Minibinder design against a DUF448 protein

The target is the DUF448 domain-containing protein from Clostridiales bacterium.

Target sequence: MAKKIPMRMCVSCRERFAKKDLIRIVASADGTVQVDPTGRMPGRGAYVCHNPECMKKAVEHQQFDRGLHRKVDPDTIRPQLDQVKEDAPEK

Starting binder sequence: MSEKEKIELMLYYAFINLIGDTKDFVDEAKKYAKDPKESKEMAESFKSEFKSLFKEAIEKGVLSKETLKILKYYFNKLINELNELIKIFKKLQ

The predicted pose of the binder on its target:
């Protein structure tokens, strides 16, 4: 019975997802905030699902800022999130 | 950095990140118990994740026995907190 896969909650819609199905945003010790494609970058993490509305709301309503305990520059993170959306539809 | 050191660092970071995520969950669950069944499932998922990470660390053998002992100490503390939350959530159901 494999019912205990890694689960995290989207910062925007507050729904549960498998961790592998979420986008991780990491705040590193040196102050950088970026998308973490591997899920292994050290730092405080916040998670958002692939729903474009959730990504939009997380940026616009500063939901990453609260989860990461730091200011997140929308101009820095938005292009990285846009790239994830582009890559996700490709095979 | 050597291949062994890279793997050791990767596993150490994986533990630190998991501890942080678990701590954040525990702190939030203590403040907002809005769905006891969902919170219980999350707590069990964190426990399973710790078990898997320890299994991987032992299999790879790149972390010292002292490092593993320290990580196990923090793991056991967090597991105790998760178990207490599971008890509370069962009663609230």

All structures and outcomes described here are computed predictions, and none comes from an experiment.

1. What does p.Glu44Pro do in the binder's second helix? It ranks far lower than the template, meaning the best design so far, here the starting sequence. Glu44 only grazes target Lys4, yet with proline the binder cannot be placed reliably. Proline lacks the backbone NH that a helix needs, so a disturbed helix is the likely cause.

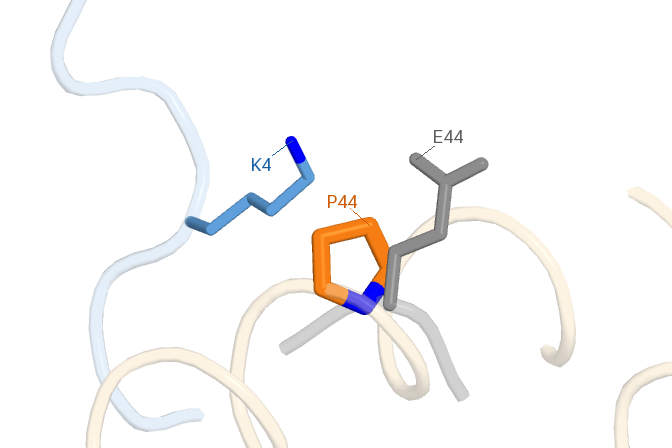
Close-up of p.Glu44Pro on the earlier pose near target Lys4, with the old side chain gray, the new one orange and target residues blue. These views use one predicted model apiece and draw its polar contacts as dashes; the description keeps to bonds found in a majority of the models.

2. How does p.Leu18Phe + p.Asp21Thr fare in the first helix? Computed binding goes down sharply, and no dependable arrangement emerges. In the template, Leu18 brushes target Arg8, while Asp21 nestles against target Arg8 and Tyr47, salt-bridging the former and hydrogen-bonding the latter. Threonine cannot supply that charge and phenylalanine may crowd the site, but this trial cannot separate their effects.

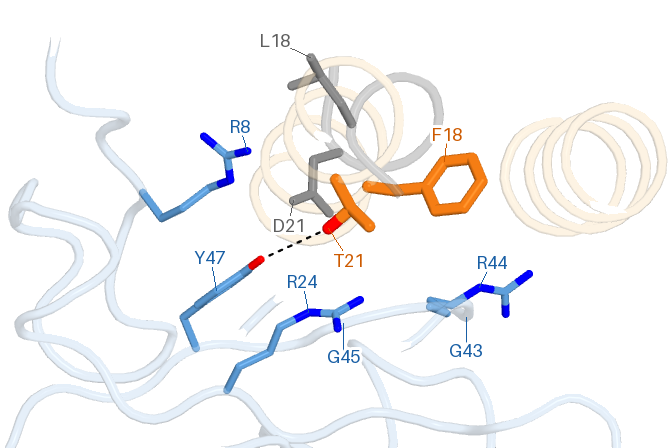
The replacements p.Leu18Phe + p.Asp21Thr, with target residues including Arg8 and Tyr47.

3. What about p.Asn17Asp, which keeps the shape of a first-helix side chain but adds a charge? The modelled interface deteriorates severely. Asn17 hydrogen-bonds to the backbone of target Met41 and Gly43, whereas the variant has no convincing placement. Aspartate lacks the amide's hydrogen-bond donor, which this stretch of backbone probably requires.

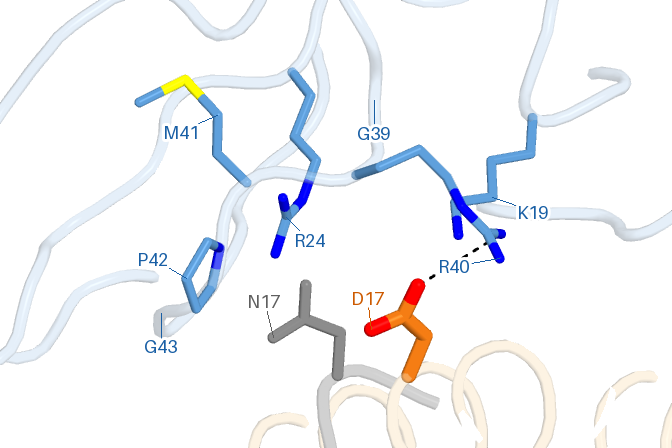
The site of p.Asn17Asp, with target residues including Met41, Pro42 and Gly43.

4. What follows when p.Phe46Asp puts an acid in the second helix? Predicted binding is greatly reduced, and the binder's position becomes uncertain. Phe46 lies against target Arg8. Although aspartate could pair with arginine, a broad aromatic face apparently suits this spot better.

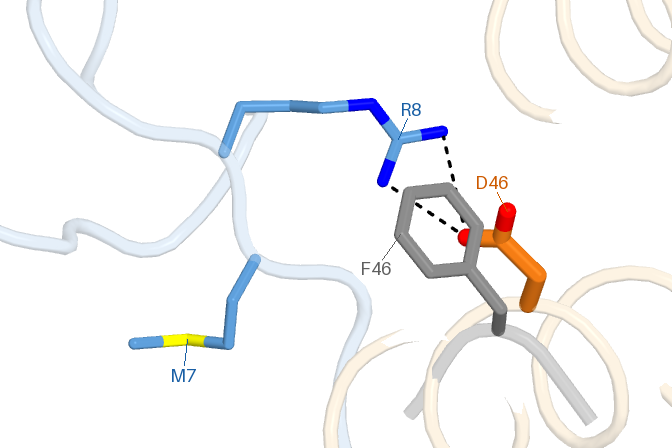
The replacement p.Phe46Asp beside target Met7 and Arg8.

5. One turn along, how does p.Glu49Tyr compare? It ranks far lower. Glu49 rests against target Pro6 and forms salt bridges with target Arg8 and Lys19. Tyrosine is bulky and neutral, and the loss of charge pairing may be why no well-defined complex appears.

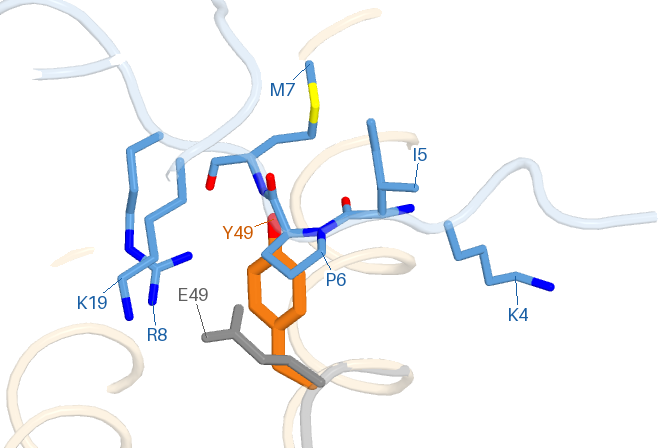
An overlay of p.Glu49Tyr on the earlier pose, with target residues including Pro6, Arg8 and Lys19.

6. And p.Glu49Ile at the same position? Computed binding goes down steeply, with no trustworthy placement. Isoleucine could in principle cover target Pro6, but it offers nothing to the charges of target Arg8 and Lys19. The starting design remains the template.

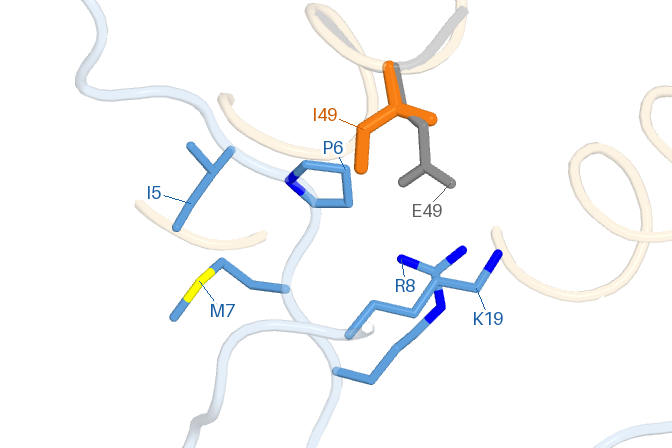
An overlay of p.Glu49Ile on the earlier pose, with target residues including Pro6, Arg8 and Lys19.

7. What comes of p.Thr67Ile in the third helix? Predicted binding is improved, and this variant becomes the template. Neither threonine nor isoleucine makes lasting contact with the target, so the contacts do not explain the gain. Better packing within the binder is one possibility.

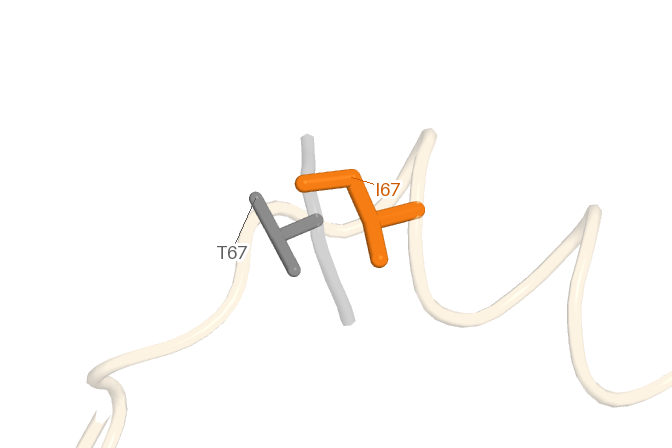
Close-up of p.Thr67Ile, with no target residue near enough to draw.

8. How does the first helix take a larger side chain, p.Ala14Leu? The design ranks lower. Ala14 has no persistent target partner, while leucine lightly touches target Gly39 and Arg40, and the binder shifts. The added bulk may nudge it out of a better fit.

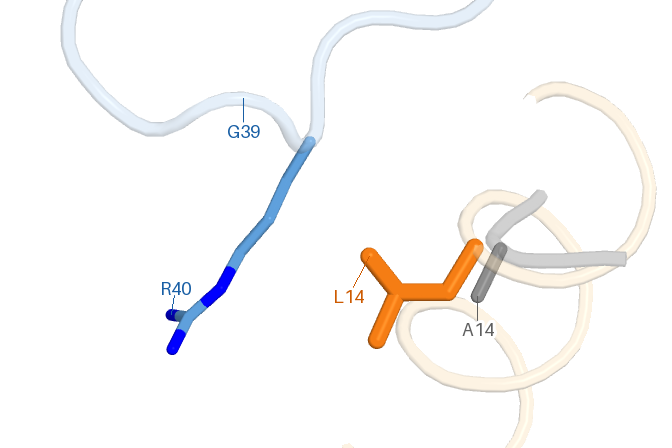
The replacement p.Ala14Leu near target Gly39 and Arg40.

9. What does a charge reversal in the second helix, p.Lys60Glu, bring? The modelled interface deteriorates markedly. Lys60 has no regular contact with the target, whereas glutamate hydrogen-bonds to target His69 with the binder docked differently. That bond belongs to another arrangement, so it cannot be read as an addition to the template's interface.

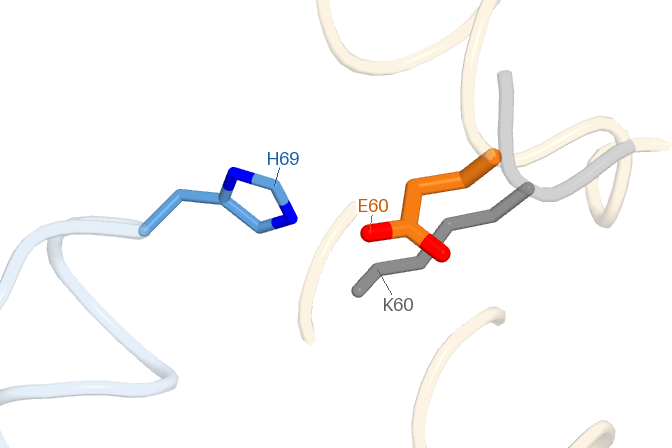
The replacement p.Lys60Glu near target His69, with the old binder laid onto the new pose.

10. What happens with p.Leu18Glu in the first helix? Computed binding goes down a long way. Leucine only skims target Arg8, while glutamate forms salt bridges with target Arg8 and Lys19. Binder Lys34 also ceases to sit near the like-charged target Arg14, but binder Met42 loses its packing against Arg8. That loss, or the cost of burying a charge, may outweigh the apparent gains.

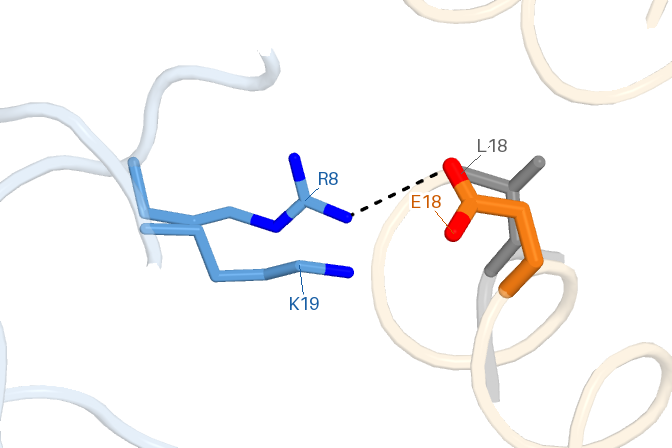
The replacement p.Leu18Glu with target Arg8 and Lys19.

11. How does p.Met42Glu perform in the second helix? Predicted binding is much reduced. Methionine fits against target Met7, Arg8 and Arg16, while glutamate keeps only Arg16, adding a salt bridge. Binder Glu38 loses its packing against Arg16, Glu41 its salt bridge there, and Asn17 its hydrogen bond to target Gly43. The new acid seems to compete with its neighbours while giving up useful nonpolar contact.

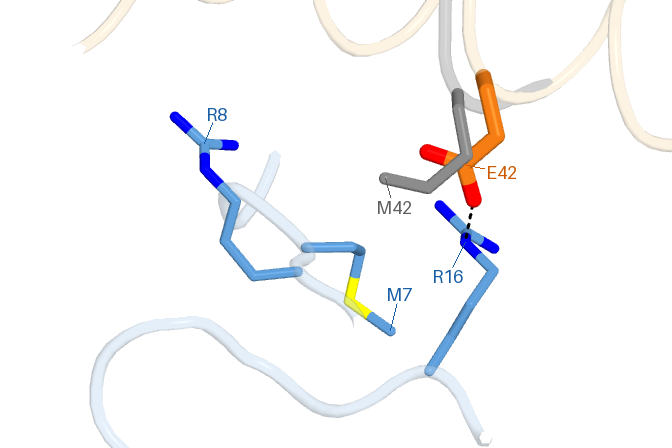
The replacement p.Met42Glu among target Met7, Arg8 and Arg16.

12. What if p.Glu49Asp keeps the charge but shortens the side chain? The variant ranks far lower. The binder sits differently, with Asp49 against target Arg44 instead of Pro6, Arg8 and Lys19. Charge alone appears insufficient, and glutamate's reach probably matters too.

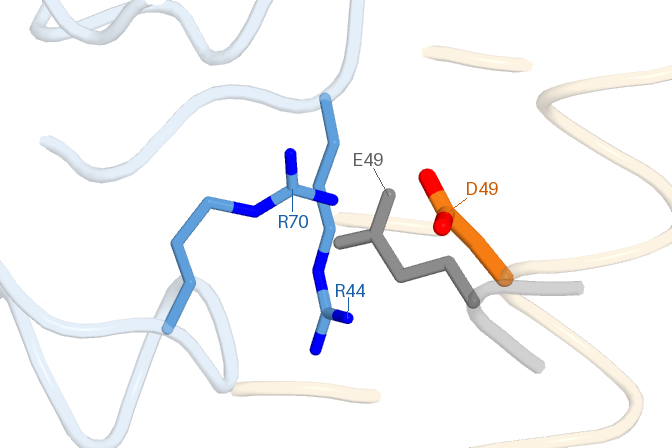
The replacement p.Glu49Asp with target Arg44 and Arg70, the old binder laid onto the new pose.

13. Where does p.Asp24Glu + p.Glu49Gln leave the design? The modelled interface deteriorates greatly, and the binder has no assured position. In the template, first-helix Asp24 forms a salt bridge with target Arg44, and Glu49 pairs with target Arg8 and Lys19. Glutamine keeps the reach without the charge, which fits the earlier results at position 49, though the longer acid at 24 may contribute.

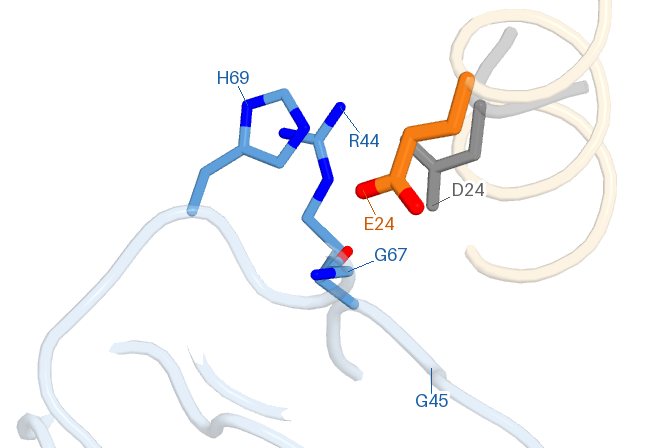
An overlay of p.Asp24Glu on the earlier pose, with target Arg44, Gly45, Gly67 and His69.

14. What is the effect of p.Ser52Arg in the second helix? Computed binding goes down heavily. Ser52 makes no consistent target contact, and with arginine no reliable complex is predicted. A long positive side chain may be repelled by the target's nearby Lys3 and Lys4.

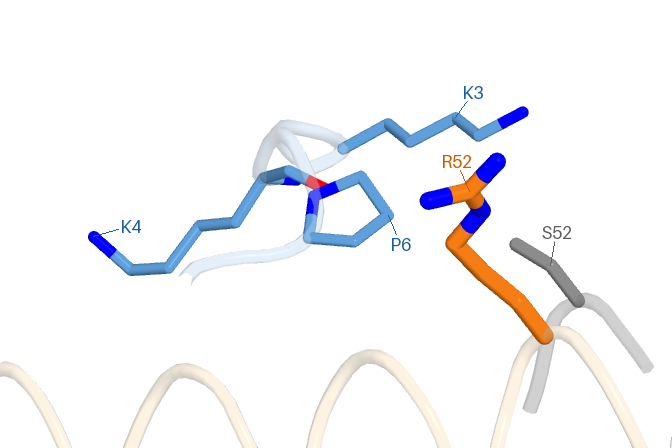
An overlay of p.Ser52Arg on the earlier pose, with target Lys3, Lys4 and Pro6.

15. How does the same helix respond to p.Glu41Gln + p.Glu49Arg? Predicted binding is drastically reduced, and the docking is unresolved. Glutamine removes the charge that Glu41 pairs with target Arg16, while arginine puts a positive charge where Glu49 meets target Arg8 and Lys19. Repulsion is plausible, but neither replacement is tested alone.

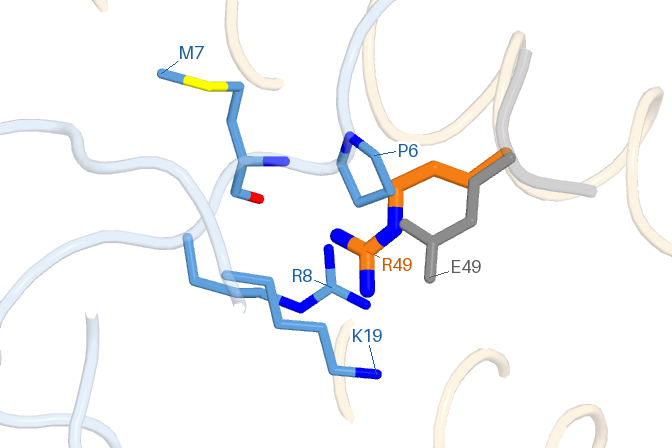
An overlay of p.Glu49Arg on the earlier pose, with target Pro6, Met7, Arg8 and Lys19.

16. What about adding a side chain to the first helix with p.Gly20Gln? The modelled interface improves, and the replacement joins p.Thr67Ile in the template. Glycine has no lasting target contact, whereas glutamine lies against target Arg44, although binder Glu44 loses touch with target Lys4. The gain may come from the new packing, from glutamine's greater preference for helices, or from both.

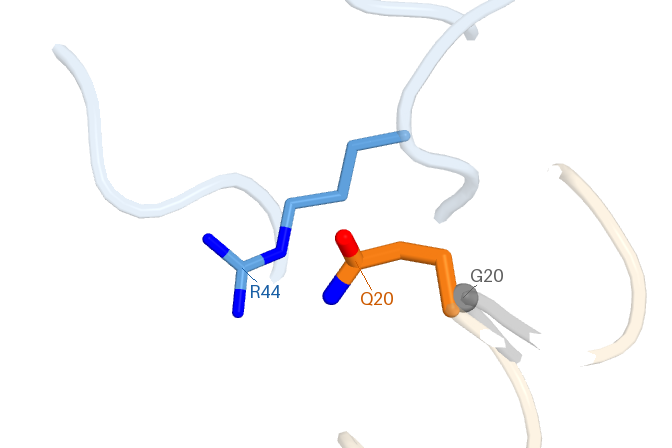
The replacement p.Gly20Gln beside target Arg44.

17. How does p.Tyr13Phe + p.Lys31Arg, also in the first helix, turn out? It ranks higher and becomes the template. Phenylalanine keeps tyrosine's contact with target Pro42 while shedding the hydroxyl, and position 31 has no steady target partner before or after. Elsewhere, binder Ser48 gains packing against target Lys4. A less polar ring may suit the proline, but neither replacement can be credited separately.

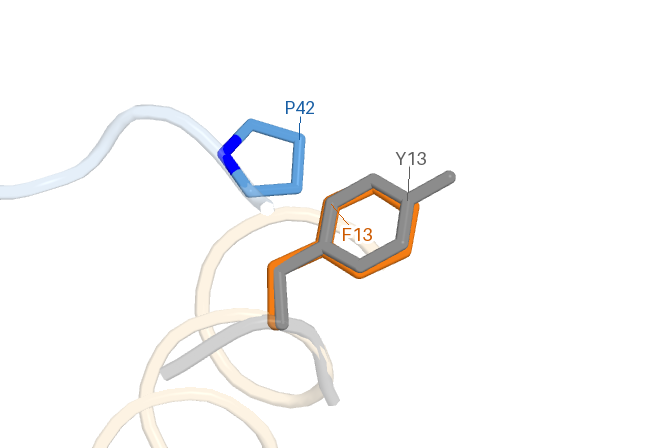
The replacement p.Tyr13Phe beside target Pro42.

The best design carries p.Tyr13Phe + p.Gly20Gln + p.Lys31Arg + p.Thr67Ile. It ranks far higher than the start, and its interface is predicted with confidence.

Final binder sequence: MSEKEKIELMLYFAFINLIQDTKDFVDEAKRYAKDPKESKEMAESFKSEFKSLFKEAIEKGVLSKEILKILKYYFNKLINELNELIKIFKKLQ

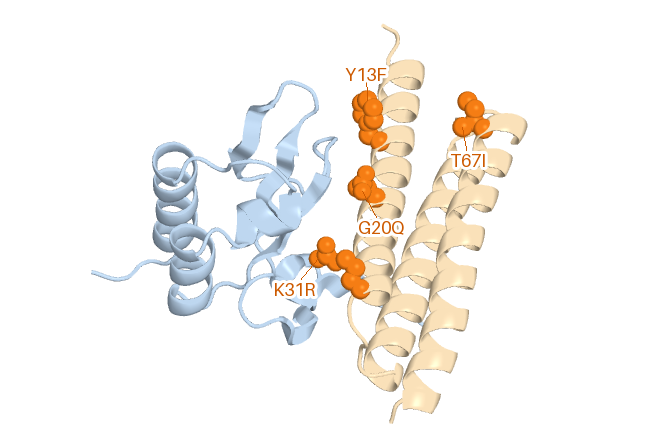
The whole final complex, with the target pale blue, the binder pale orange and side chains that differ from the start as orange spheres.

What, then, does this target want? The predictions favor precisely placed acids facing its basic surface: binder Asp21 at target Arg8 and Tyr47, Asp24 at Arg44, Glu28 at Arg14, Glu41 at Arg16, and Glu49 at Arg8 and Lys19. Position 49 appears to need both the length and the charge of glutamate.

Among those charges, they favor neutral amides, with binder Asn17 bonding to the target backbone and Gln20 lying against target Arg44. Nonpolar side chains add packing: binder Met10 at target Arg40, Phe13 at Pro42, Phe25 at Met9, Met42 at Met7 and Arg16, and Phe46 at Arg8. The binder's small Ser45 and Ser48 meet target Met7 and Lys4. Several of these positions are never varied alone, so their preferences are inferred from contacts.

The predictions disfavor proline at binder position 44, leucine at 14 and arginine at 52. They also argue against adding acids simply because the target is positive, since new acids at binder positions 17, 18, 42, 46 and 60 all rank far lower, even where they form salt bridges.